Target: FeS cluster biogenesis domain-containing protein, from Eubacteriales. The sequence may be one domain of it.

Target sequence: MRFEITHEAEQYIKNNGNSAMVLLGNITGCCGGGGGMVIPEIDLRTSKDLSGYDQIIIGDINIFVDKRIDSKKKIEISLGKFLWIKSLSVELV

Starting nanobody, the first working design: QVQLQESGGGLVQAGGSLRLSCAASGSISSNLIMGWYRQAPGKQREFVAISGINVADPAGSVKGRFTISRDNAKNTVYLQMNSLEPEDTAVYYCNVYRNNREYWGQGTQVTVSA

Structure prediction before any mutation:
């Protein structure tokens, strides 16, 4: 599993418990054809049940990745901003 | 997709209180930014309050009267509106921002009579 994580995102995770989960959101088809896309989500809370997740250690942080995510994809994690509020963003590439 | 359903609007006399709720459906993480906006007739849509992880910020014009709170387990945001004034009359919209996309509810009418 390949990762790209920005320094800002790494620091944000470190400041918020050193762990993040990458999970699959609901698939939605949108306008313009093609089937629905798998929409990844990222969460700073960790589940009590991690049996469906692979743990990956990057520096001082833990990334728990849903086993259903295609291991040939790259996971890109960055820190987004809306107004003055920061929030993690994730993409599968 | 995220579906947003606002509730709790209605008619109230000045000085009264209302509590709005907005529930986001689907597989929604605690990493959401959720907020409230309002639009009075003939005016531009106005920011009311926003909540992110470890953040709850009301707009200055409603600070002290409105409180935003959040139930992360239910992906639900609440707007407690106290000391309502006729100027608060508007359609109130829930907003969610996730992975560089914005989602809006259909709105709930709040009417404050003198």
């Amino acid at each position: 599993m390949r990762f790209e994580i920005t320094h800002e995102a790494e620091q944000y995770i470190k400041n918020n418990g050193n762990s993040a989960m990458v999970l699959l959101g609901n698939i939605t088809g949108c306008c313009g054809g093609g089937g629905g896309m798998v929409i990844p989500e990222i969460d700073l809370r960790t589940s009590k049940d991690l049996s469906g997740y692979d743990q990956i250690i990057i520096g001082d942080i833990n990334i728990f990745v849903d086993k259903r995510i295609d291991s040939k994809k790259k996971i890109e994690i960055s820190l987004g901003k809306f107004l003055w509020i920061k929030s993690l963003s994730v993409e599968l590439v | 997709q995220v579906q947003l359903q606002e509730s709790g609007g209605g008619l109230v006399q000045a000085g009264g209180s209302l509590r709005l709720s907005c529930a986001a459906s689907g597989s929604i993480s605690s990493n959401l930014i959720m907020g409230w906006y309002r639009q009075a007739p003939g005016k531009q849509r106005e920011f009311v309050a926003i909540s992110g992880i470890n953040v709850a910020d009301p707009a200055g014009s409603v600070k002290g009267r409105f409180t935003i709170s959040r139930d992360n387990a239910k992906n639900t945001v609440y707007l407690q509106m106290n000391s309502l004034e006729p100027e608060d009359t508007a359609v109130y919209y829930c907003n969610v921002y996730r992975n560089n996309r914005e989602y809006w509810g259909q709105g709930t009418q709040v009417t404050v009579s003198a």

Everything said here about structure and binding comes from computation; none of it was measured. Residues are numbered sequentially along each chain shown.

Q: A candidate makes three substitutions in the nanobody: aspartate 57 to glycine in CDR2, and asparagine 95 to aspartate and arginine 98 to lysine in CDR3. In the working design, Asp57 hydrogen-bonds to and packs against the target's Trp84, Asn95 only grazes the target's Phe82, and Arg98 packs against the target's Glu41 and forms a salt bridge with it. How does the candidate compare?

A: Predicted binding is reduced, and the working design stays as it was. The model finds no reliable placement for the new complex, so there are no new contacts to read. Glycine has no side chain to offer Trp84, which may contribute, but the three substitutions came together and none can be singled out.

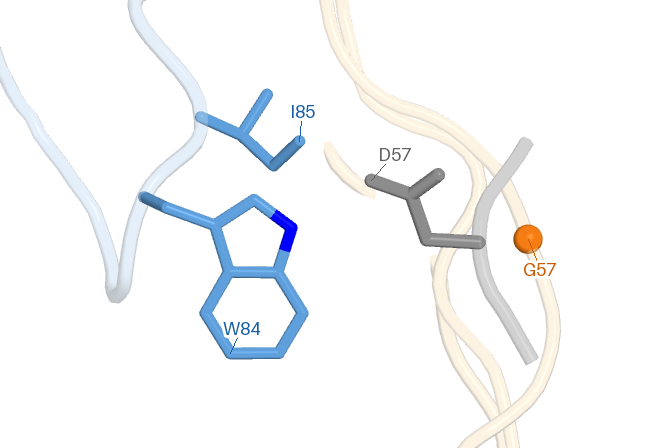
Close-up of aspartate 57 to glycine, laid onto the earlier design's pose, with the old side chain in gray, the new one in orange and the target's Trp84 and Ile85 in blue. In every panel, a dashed line is a polar contact in that particular model; only those that persist from model to model count as bonds in the text.

Q: The next candidate has one substitution, glutamate 102 to aspartate, in the nanobody's CDR3. Glu102 packs against the target's Phe82. The charge is kept and the side chain is one carbon shorter. Does that matter?

A: It does in the prediction, where the candidate comes out behind. The working design is kept. No dependable pose emerges for Asp102. Since the charge is unchanged, the likelier reason is length: the shorter side chain may no longer cover Phe82.

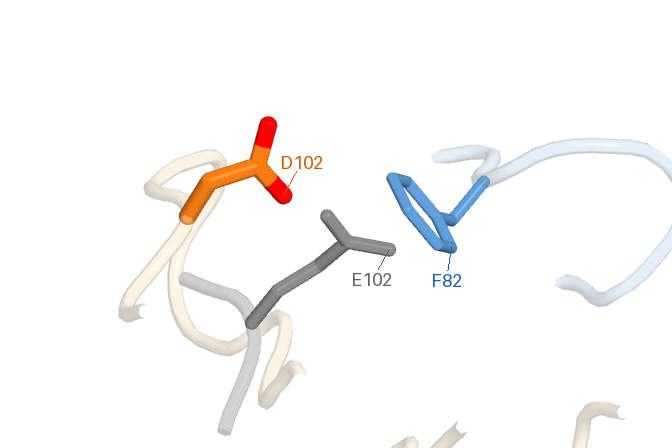
Close-up of glutamate 102 to aspartate, with the target's Phe82.

Q: Two CDR1 substitutions are made together: serine 30 to threonine and leucine 32 to isoleucine. Ser30 hydrogen-bonds to the target's Asp43 through its backbone and its side chain, and its side chain also hydrogen-bonds to and packs against the target's Arg45. Leu32 has no steady contact with the target. Is this candidate more or less likely to bind?

A: It is more likely to bind, by the model, and both substitutions are carried forward. Thr30 keeps both hydrogen bonds to Asp43 but loses Arg45, while Ile32 still touches nothing steadily. Elsewhere, the nanobody's Ile28 now packs on the target's Leu23, Asn95 on Phe82 and Tyr97 on Lys81. These added contacts may account for the gain, though the pair cannot be separated.

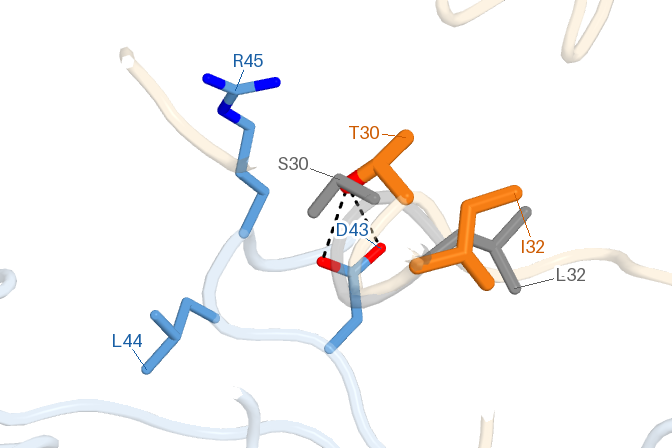
Close-up of serine 30 to threonine and leucine 32 to isoleucine, with the target's Asp43, Leu44 and Arg45.

Q: In CDR3, a candidate changes tyrosine 97 to serine. Tyr97 packs on the target's Lys81 and Phe82, and its side chain hydrogen-bonds to the backbone of Lys81. What follows from replacing a large aromatic side chain with a small polar one?

A: The candidate is a poorer predicted binder, and Tyr97 stays. The new complex has no trustworthy pose. Serine is probably too small and too polar to replace the packing against Phe82.

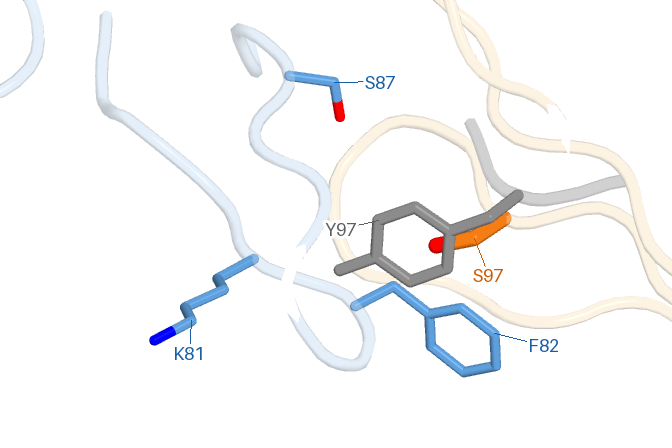
Close-up of tyrosine 97 to serine, with the target's Lys81, Phe82 and Ser87.

Q: Now asparagine 31 to tryptophan in CDR1 is combined with aspartate 57 to isoleucine in CDR2. Asn31 hydrogen-bonds through its side chain to the backbone of the target's Ile42 and Leu88, and packs on Leu88. Asp57 hydrogen-bonds to the target's Trp84. How does the pair fare?

A: Predicted binding is greatly reduced, and neither substitution is kept. The model cannot place the complex with confidence. Both new side chains are poorer hydrogen-bonding partners than the ones they replace, which may be the cause, but the result does not show which of them does the harm.

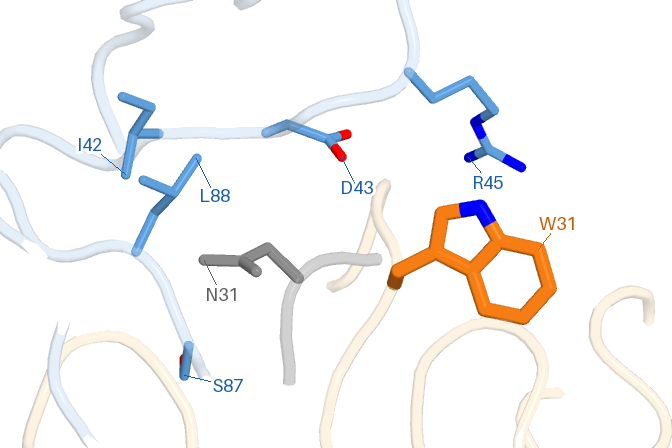
Close-up of asparagine 31 to tryptophan, with the target's Ile42, Asp43, Arg45, Ser87 and Leu88.

Q: Another candidate has asparagine 31 to tyrosine in CDR1, with asparagine 95 to proline and tyrosine 97 to phenylalanine in CDR3. As before, Asn31 holds the backbone of the target's Ile42 and Leu88. Asn95 packs on the target's Phe82, and Tyr97 contacts Lys81 and Phe82. Is affinity expected to rise or fall?

A: The candidate is expected to reduce affinity by a wide margin, so the working design stands. Once more the computed complex has no settled pose. Tyrosine is much bulkier than asparagine and may not fit at position 31, but with three substitutions together this remains a suspicion.

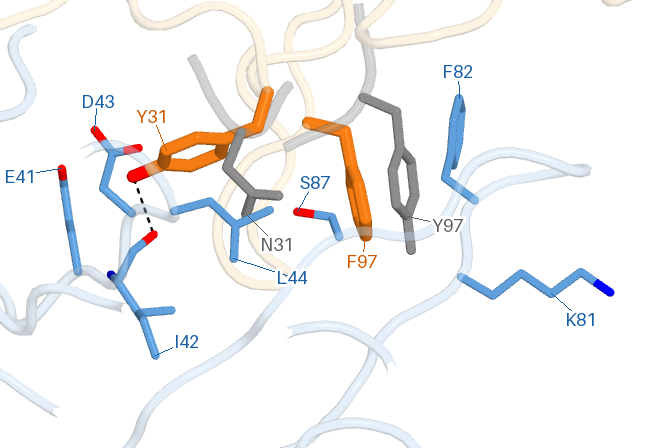
Close-up of asparagine 31 to tyrosine and tyrosine 97 to phenylalanine, with the target's Glu41, Ile42, Asp43, Leu44, Lys81, Phe82 and Ser87.

Q: Isoleucine 28 to arginine puts a positive charge in CDR1. Ile28 packs on the target's Leu23 and Gly25. Does the charge help?

A: Predicted binding is essentially unchanged, and Ile28 is retained. Arg28 makes a backbone hydrogen bond to the target's Glu41, but its charge lies near that of the target's Arg68. The nanobody's Ser27 gains a hydrogen bond to Glu41 and Ser29 packs on Asp43, while Asn95, Tyr97 and Arg98 lose packing on Phe82, Lys81 and Glu41. Gains and losses may simply offset each other.

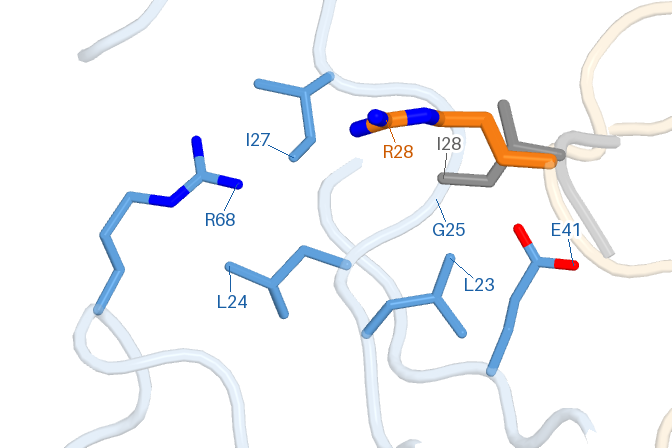
Close-up of isoleucine 28 to arginine, with the target's Leu23, Leu24, Gly25, Ile27, Glu41 and Arg68.

Q: Aspartate 57 to glutamate, in CDR2, keeps the negative charge and lengthens the side chain by one carbon. Asp57 hydrogen-bonds to the target's Trp84. What does the extra length do?

A: Very little: the candidate comes out level with the working design in the prediction, and Asp57 remains. Glu57 keeps the hydrogen bond to Trp84 and also packs against it. The preserved acidic group probably explains why so little changes.

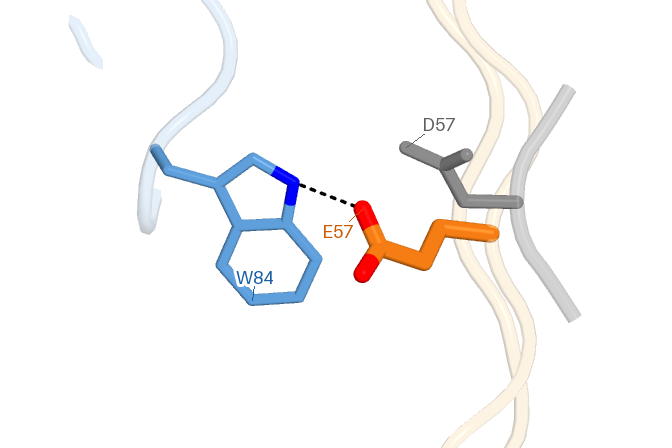
Close-up of aspartate 57 to glutamate, with the target's Trp84.

Q: In CDR3, asparagine 99 is changed to lysine. The side chain of Asn99 hydrogen-bonds to the backbone of the target's Pro40 and Val90. Can a longer, charged side chain take its place?

A: Not according to the model, which makes this a far poorer predicted binder. Asn99 stays. No credible pose is found for the lysine version. Lysine is longer and carries a positive charge, so it may be unable to reproduce asparagine's paired contacts.

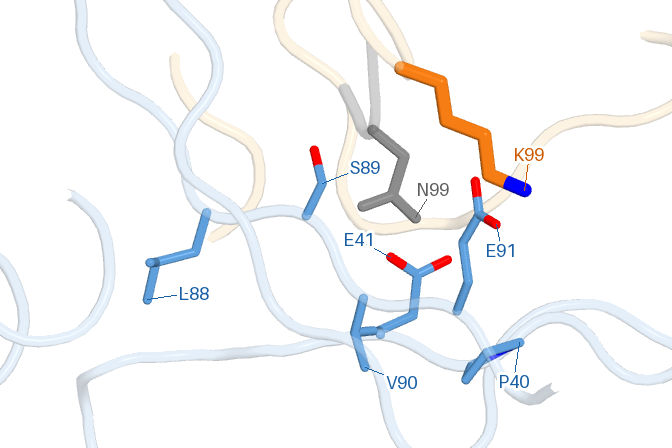
Close-up of asparagine 99 to lysine, with the target's Pro40, Glu41, Leu88, Ser89, Val90 and Glu91.

Q: Tyrosine 97 is tested again, this time as tryptophan. In the working design it packs on the target's Lys81 and Phe82 and hydrogen-bonds to the backbone of Lys81. Is a larger aromatic ring any better?

A: The model sees no real difference, and tyrosine is kept. Trp97 still packs on Phe82 but gives up Lys81. The nanobody's Asn54 gains a hydrogen bond to the target's Asn16, while Asn95 loses Phe82 and Asn100 loses a hydrogen bond to Ser89. The retained packing on Phe82 probably matters most here.

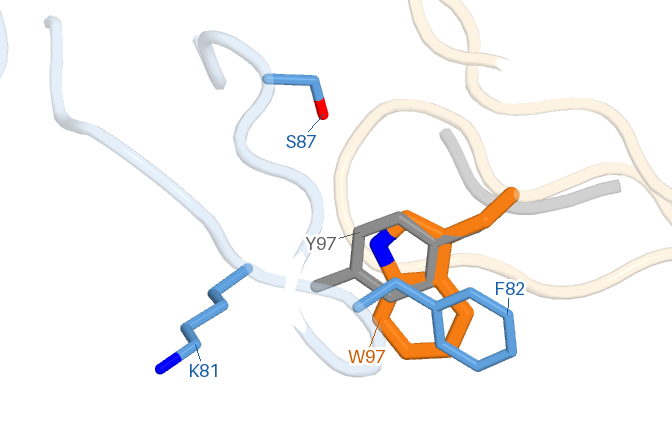
Close-up of tyrosine 97 to tryptophan, with the target's Lys81, Phe82 and Ser87.

Q: What if tyrosine 97 becomes phenylalanine, with nothing else altered? This removes only the hydroxyl group, and with it the means of hydrogen-bonding to the backbone of the target's Lys81.

A: Predicted affinity holds steady, and the working design is not replaced. Phe97 still packs on both Lys81 and Phe82. The hydrogen bond therefore seems to add little, and the ring's packing appears to be enough.

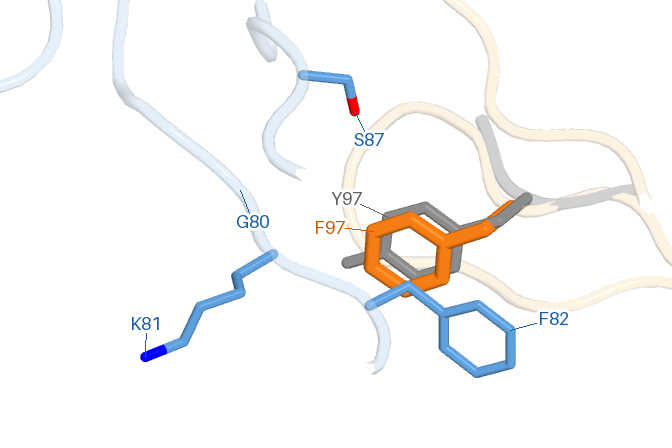
Close-up of tyrosine 97 to phenylalanine, with the target's Gly80, Lys81, Phe82 and Ser87.

Q: Isoleucine 50 to methionine, in CDR2, exchanges one nonpolar side chain for another. Ile50 packs on the target's Phe82, Trp84 and Ile85. Are the two interchangeable?

A: They are not, by the model: the candidate is less likely to bind, and Ile50 stays. The methionine version yields no firm pose. Both side chains are nonpolar, so polarity does not explain the loss. Methionine's more flexible chain may suit the site less well, but the contacts cannot confirm it.

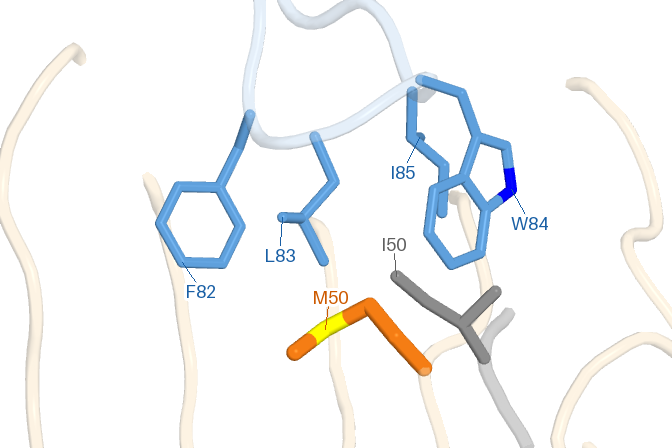
Close-up of isoleucine 50 to methionine, with the target's Phe82, Leu83, Trp84 and Ile85.

Q: Serine 29 to arginine is a single substitution in CDR1. Ser29's side chain hydrogen-bonds to the backbone of the target's Ile42. What does a long, positively charged side chain do here?

A: The candidate comes out far ahead in the prediction, and Arg29 joins the working design. It forms a salt bridge with the target's Glu41 and packs on Leu23 and Asp43, despite lying close to the like-charged Arg45. The nanobody's Asn31 gains a backbone hydrogen bond to Asp43 and packing on it, and Asn54 bonds to Asn16. Some packing by Ile28, Asn95 and Tyr97 is lost. The new attraction between opposite charges is the likeliest reason for the gain.

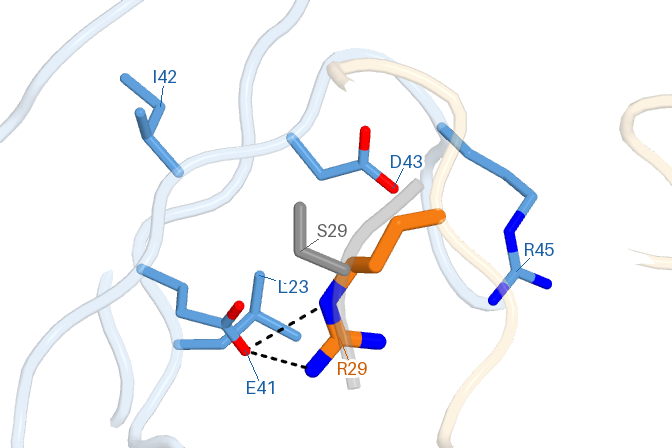
Close-up of serine 29 to arginine, with the target's Leu23, Glu41, Ile42, Asp43 and Arg45.

Q: With Arg29 in place, the nanobody's Tyr97 packs only on the target's Phe82. A candidate changes tyrosine 97 to valine, which is smaller and not aromatic. Is the ring needed?

A: Apparently not, since predicted binding is about the same. The working design keeps its tyrosine. Val97 still packs on Phe82, which suggests that a nonpolar surface is sufficient at this position.

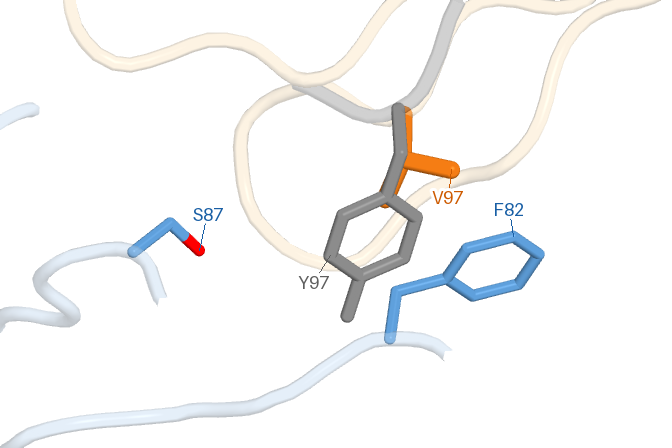
Close-up of tyrosine 97 to valine, with the target's Phe82 and Ser87.

Q: Two neighbors in CDR1 change together: isoleucine 28 to tyrosine and arginine 29 to serine. Ile28 packs on the target's Arg45 and makes a backbone hydrogen bond to it. Arg29 holds Glu41 by a salt bridge and packs on Leu23 and Asp43. What does the model expect?

A: It expects a much weaker binder, so both original residues remain. Tyr28 still packs on Arg45 but loses the hydrogen bond, and Ser29 makes only marginal contact with Ile42 and Asp43. Asn31 loses its contacts with Asp43, and Asn54 its bond to Asn16. Phe47 gains packing on Leu83, and Asn99 a hydrogen bond to the backbone of Val90. Losing the salt bridge probably weighs heavily, though Tyr28 may share the blame.

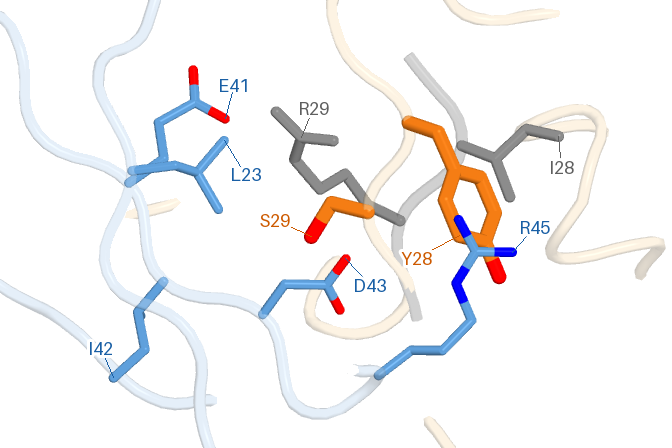
Close-up of isoleucine 28 to tyrosine and arginine 29 to serine, with the target's Leu23, Glu41, Ile42, Asp43 and Arg45.

Q: Valine 55 to tryptophan in CDR2 is paired with arginine 101 to valine in CDR3. Val55 packs on the target's Ile85, while Arg101 has no steady contact with the target. Does more bulk beside Ile85 pay off?

A: The candidate falls far behind in the prediction, and neither substitution is adopted. The complex cannot be placed reliably. Tryptophan may be too large for the space valine occupies, but the change at Arg101 prevents a firm conclusion.

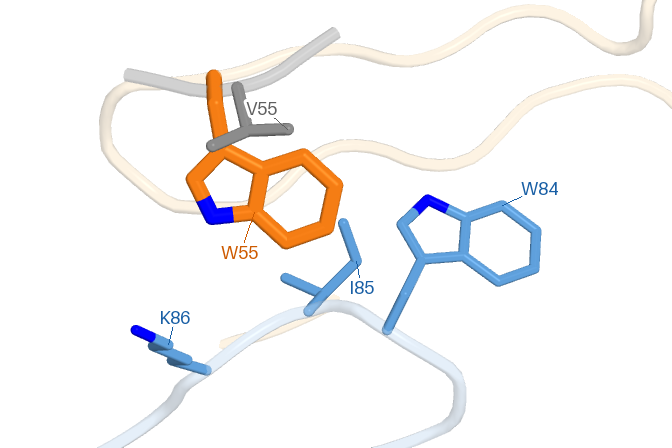
Close-up of valine 55 to tryptophan, laid onto the earlier design's pose, with the target's Trp84, Ile85 and Lys86.

Q: Position 55 is tried again, alone, with valine 55 to threonine. The two side chains are close in size, but threonine is more polar. Val55 packs on the target's Ile85. Which way does the prediction go?

A: This is a better predicted binder, and Thr55 is carried forward. Thr55 itself touches Ile85 less than valine did, while the nanobody's Arg29 now also packs on the target's Glu41. The local contacts do not explain the improvement.

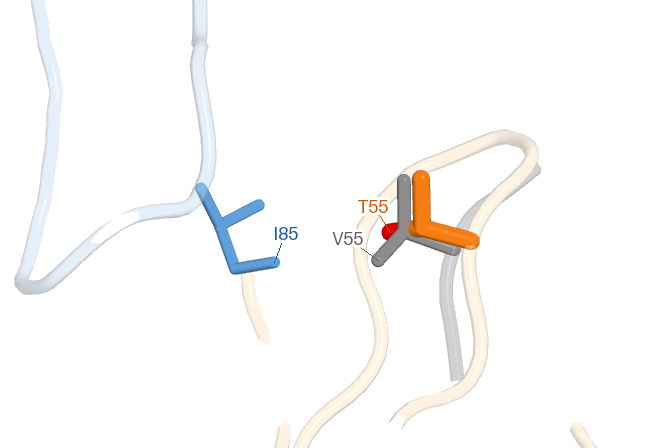
Close-up of valine 55 to threonine, with the target's Ile85.

Q: A candidate combines threonine 30 to isoleucine in CDR1 with isoleucine 53 to leucine and proline 58 to valine in CDR2. Thr30 hydrogen-bonds to the target's Asp43 through both backbone and side chain, Ile53 packs on Leu44, and Pro58 has no steady contact with the target. What is the combined effect?

A: Affinity is expected to be enhanced, and all three substitutions enter the working design. Ile30 keeps the backbone hydrogen bond to Asp43, gives up the side-chain one, and packs on Leu44 and Arg45. Leu53 now packs on Asn16, and Val58 still touches nothing steadily. Asp57 regains packing on Trp84, while Ile50 loses Phe82. Added nonpolar packing by Ile30 may help, but the three effects cannot be separated.

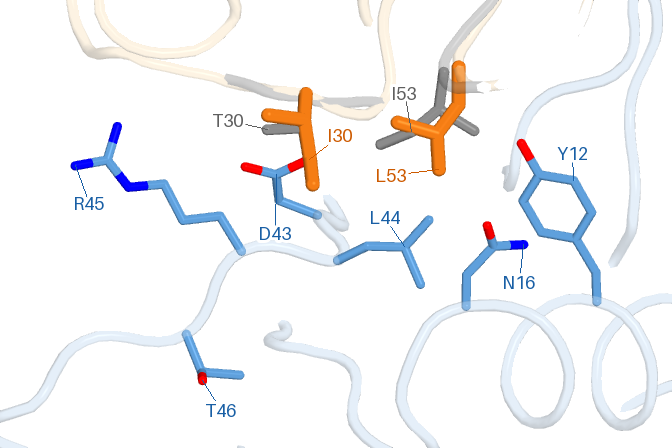
Close-up of threonine 30 to isoleucine and isoleucine 53 to leucine, with the target's Tyr12, Asn16, Asp43, Leu44, Arg45 and Thr46.

Q: Which design is the overall best, and how does it differ from the start?

A: It is the working design as it now stands, with Arg29, Ile30, Ile32, Leu53, Thr55 and Val58. It is predicted to bind far better than the starting nanobody, and its modelled interface is confident.

Final nanobody: QVQLQESGGGLVQAGGSLRLSCAASGSIRINIIMGWYRQAPGKQREFVAISGLNTADVAGSVKGRFTISRDNAKNTVYLQMNSLEPEDTAVYYCNVYRNNREYWGQGTQVTVSA

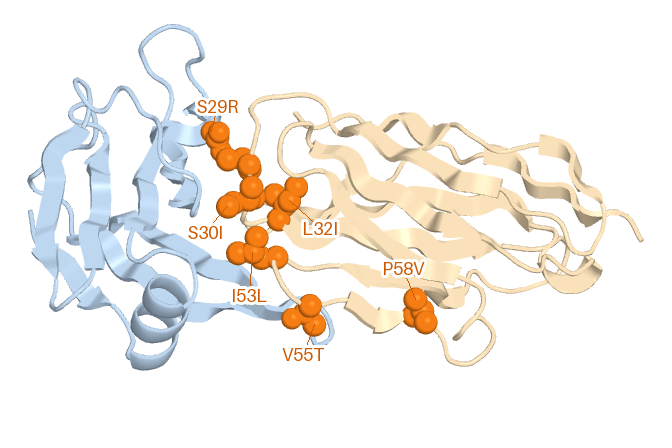
The whole final complex, with the target in pale blue, the binder in pale orange, and the side chains that differ from the start shown as orange spheres.

Q: What does this target want from a binder?

A: In CDR1, the predictions most clearly favor a positive side chain at position 29, where arginine can pair with the target's Glu41. Position 30 tolerates a change from polar to nonpolar while its backbone holds Asp43, though each change there came with others. Asparagine at 31 suits the backbone of Ile42 and Leu88; both aromatic replacements did badly, but always in company.

In CDR2, the predictions favor isoleucine over methionine at 50, against Trp84 and its neighbors. Position 57 favors an acidic side chain facing Trp84: aspartate and glutamate are equivalent, while glycine and isoleucine appeared only in losing combinations. Threonine is preferred to valine at 55, for no evident reason, and tryptophan there is a risk not tested alone.

In CDR3, position 97 needs a nonpolar surface against Phe82. Tyrosine, phenylalanine, tryptophan and valine serve about equally, and serine does not. Asparagine is favored at 99, near Pro40, and lysine should be avoided. Glutamate is favored over the shorter aspartate at 102. Arginine at 98 also pairs with Glu41, but its replacement was never tested alone.

Overall, the predictions favor positive charge near Glu41, nonpolar packing around Phe82, Trp84 and Ile85, and asparagines kept where they hold the target's backbone.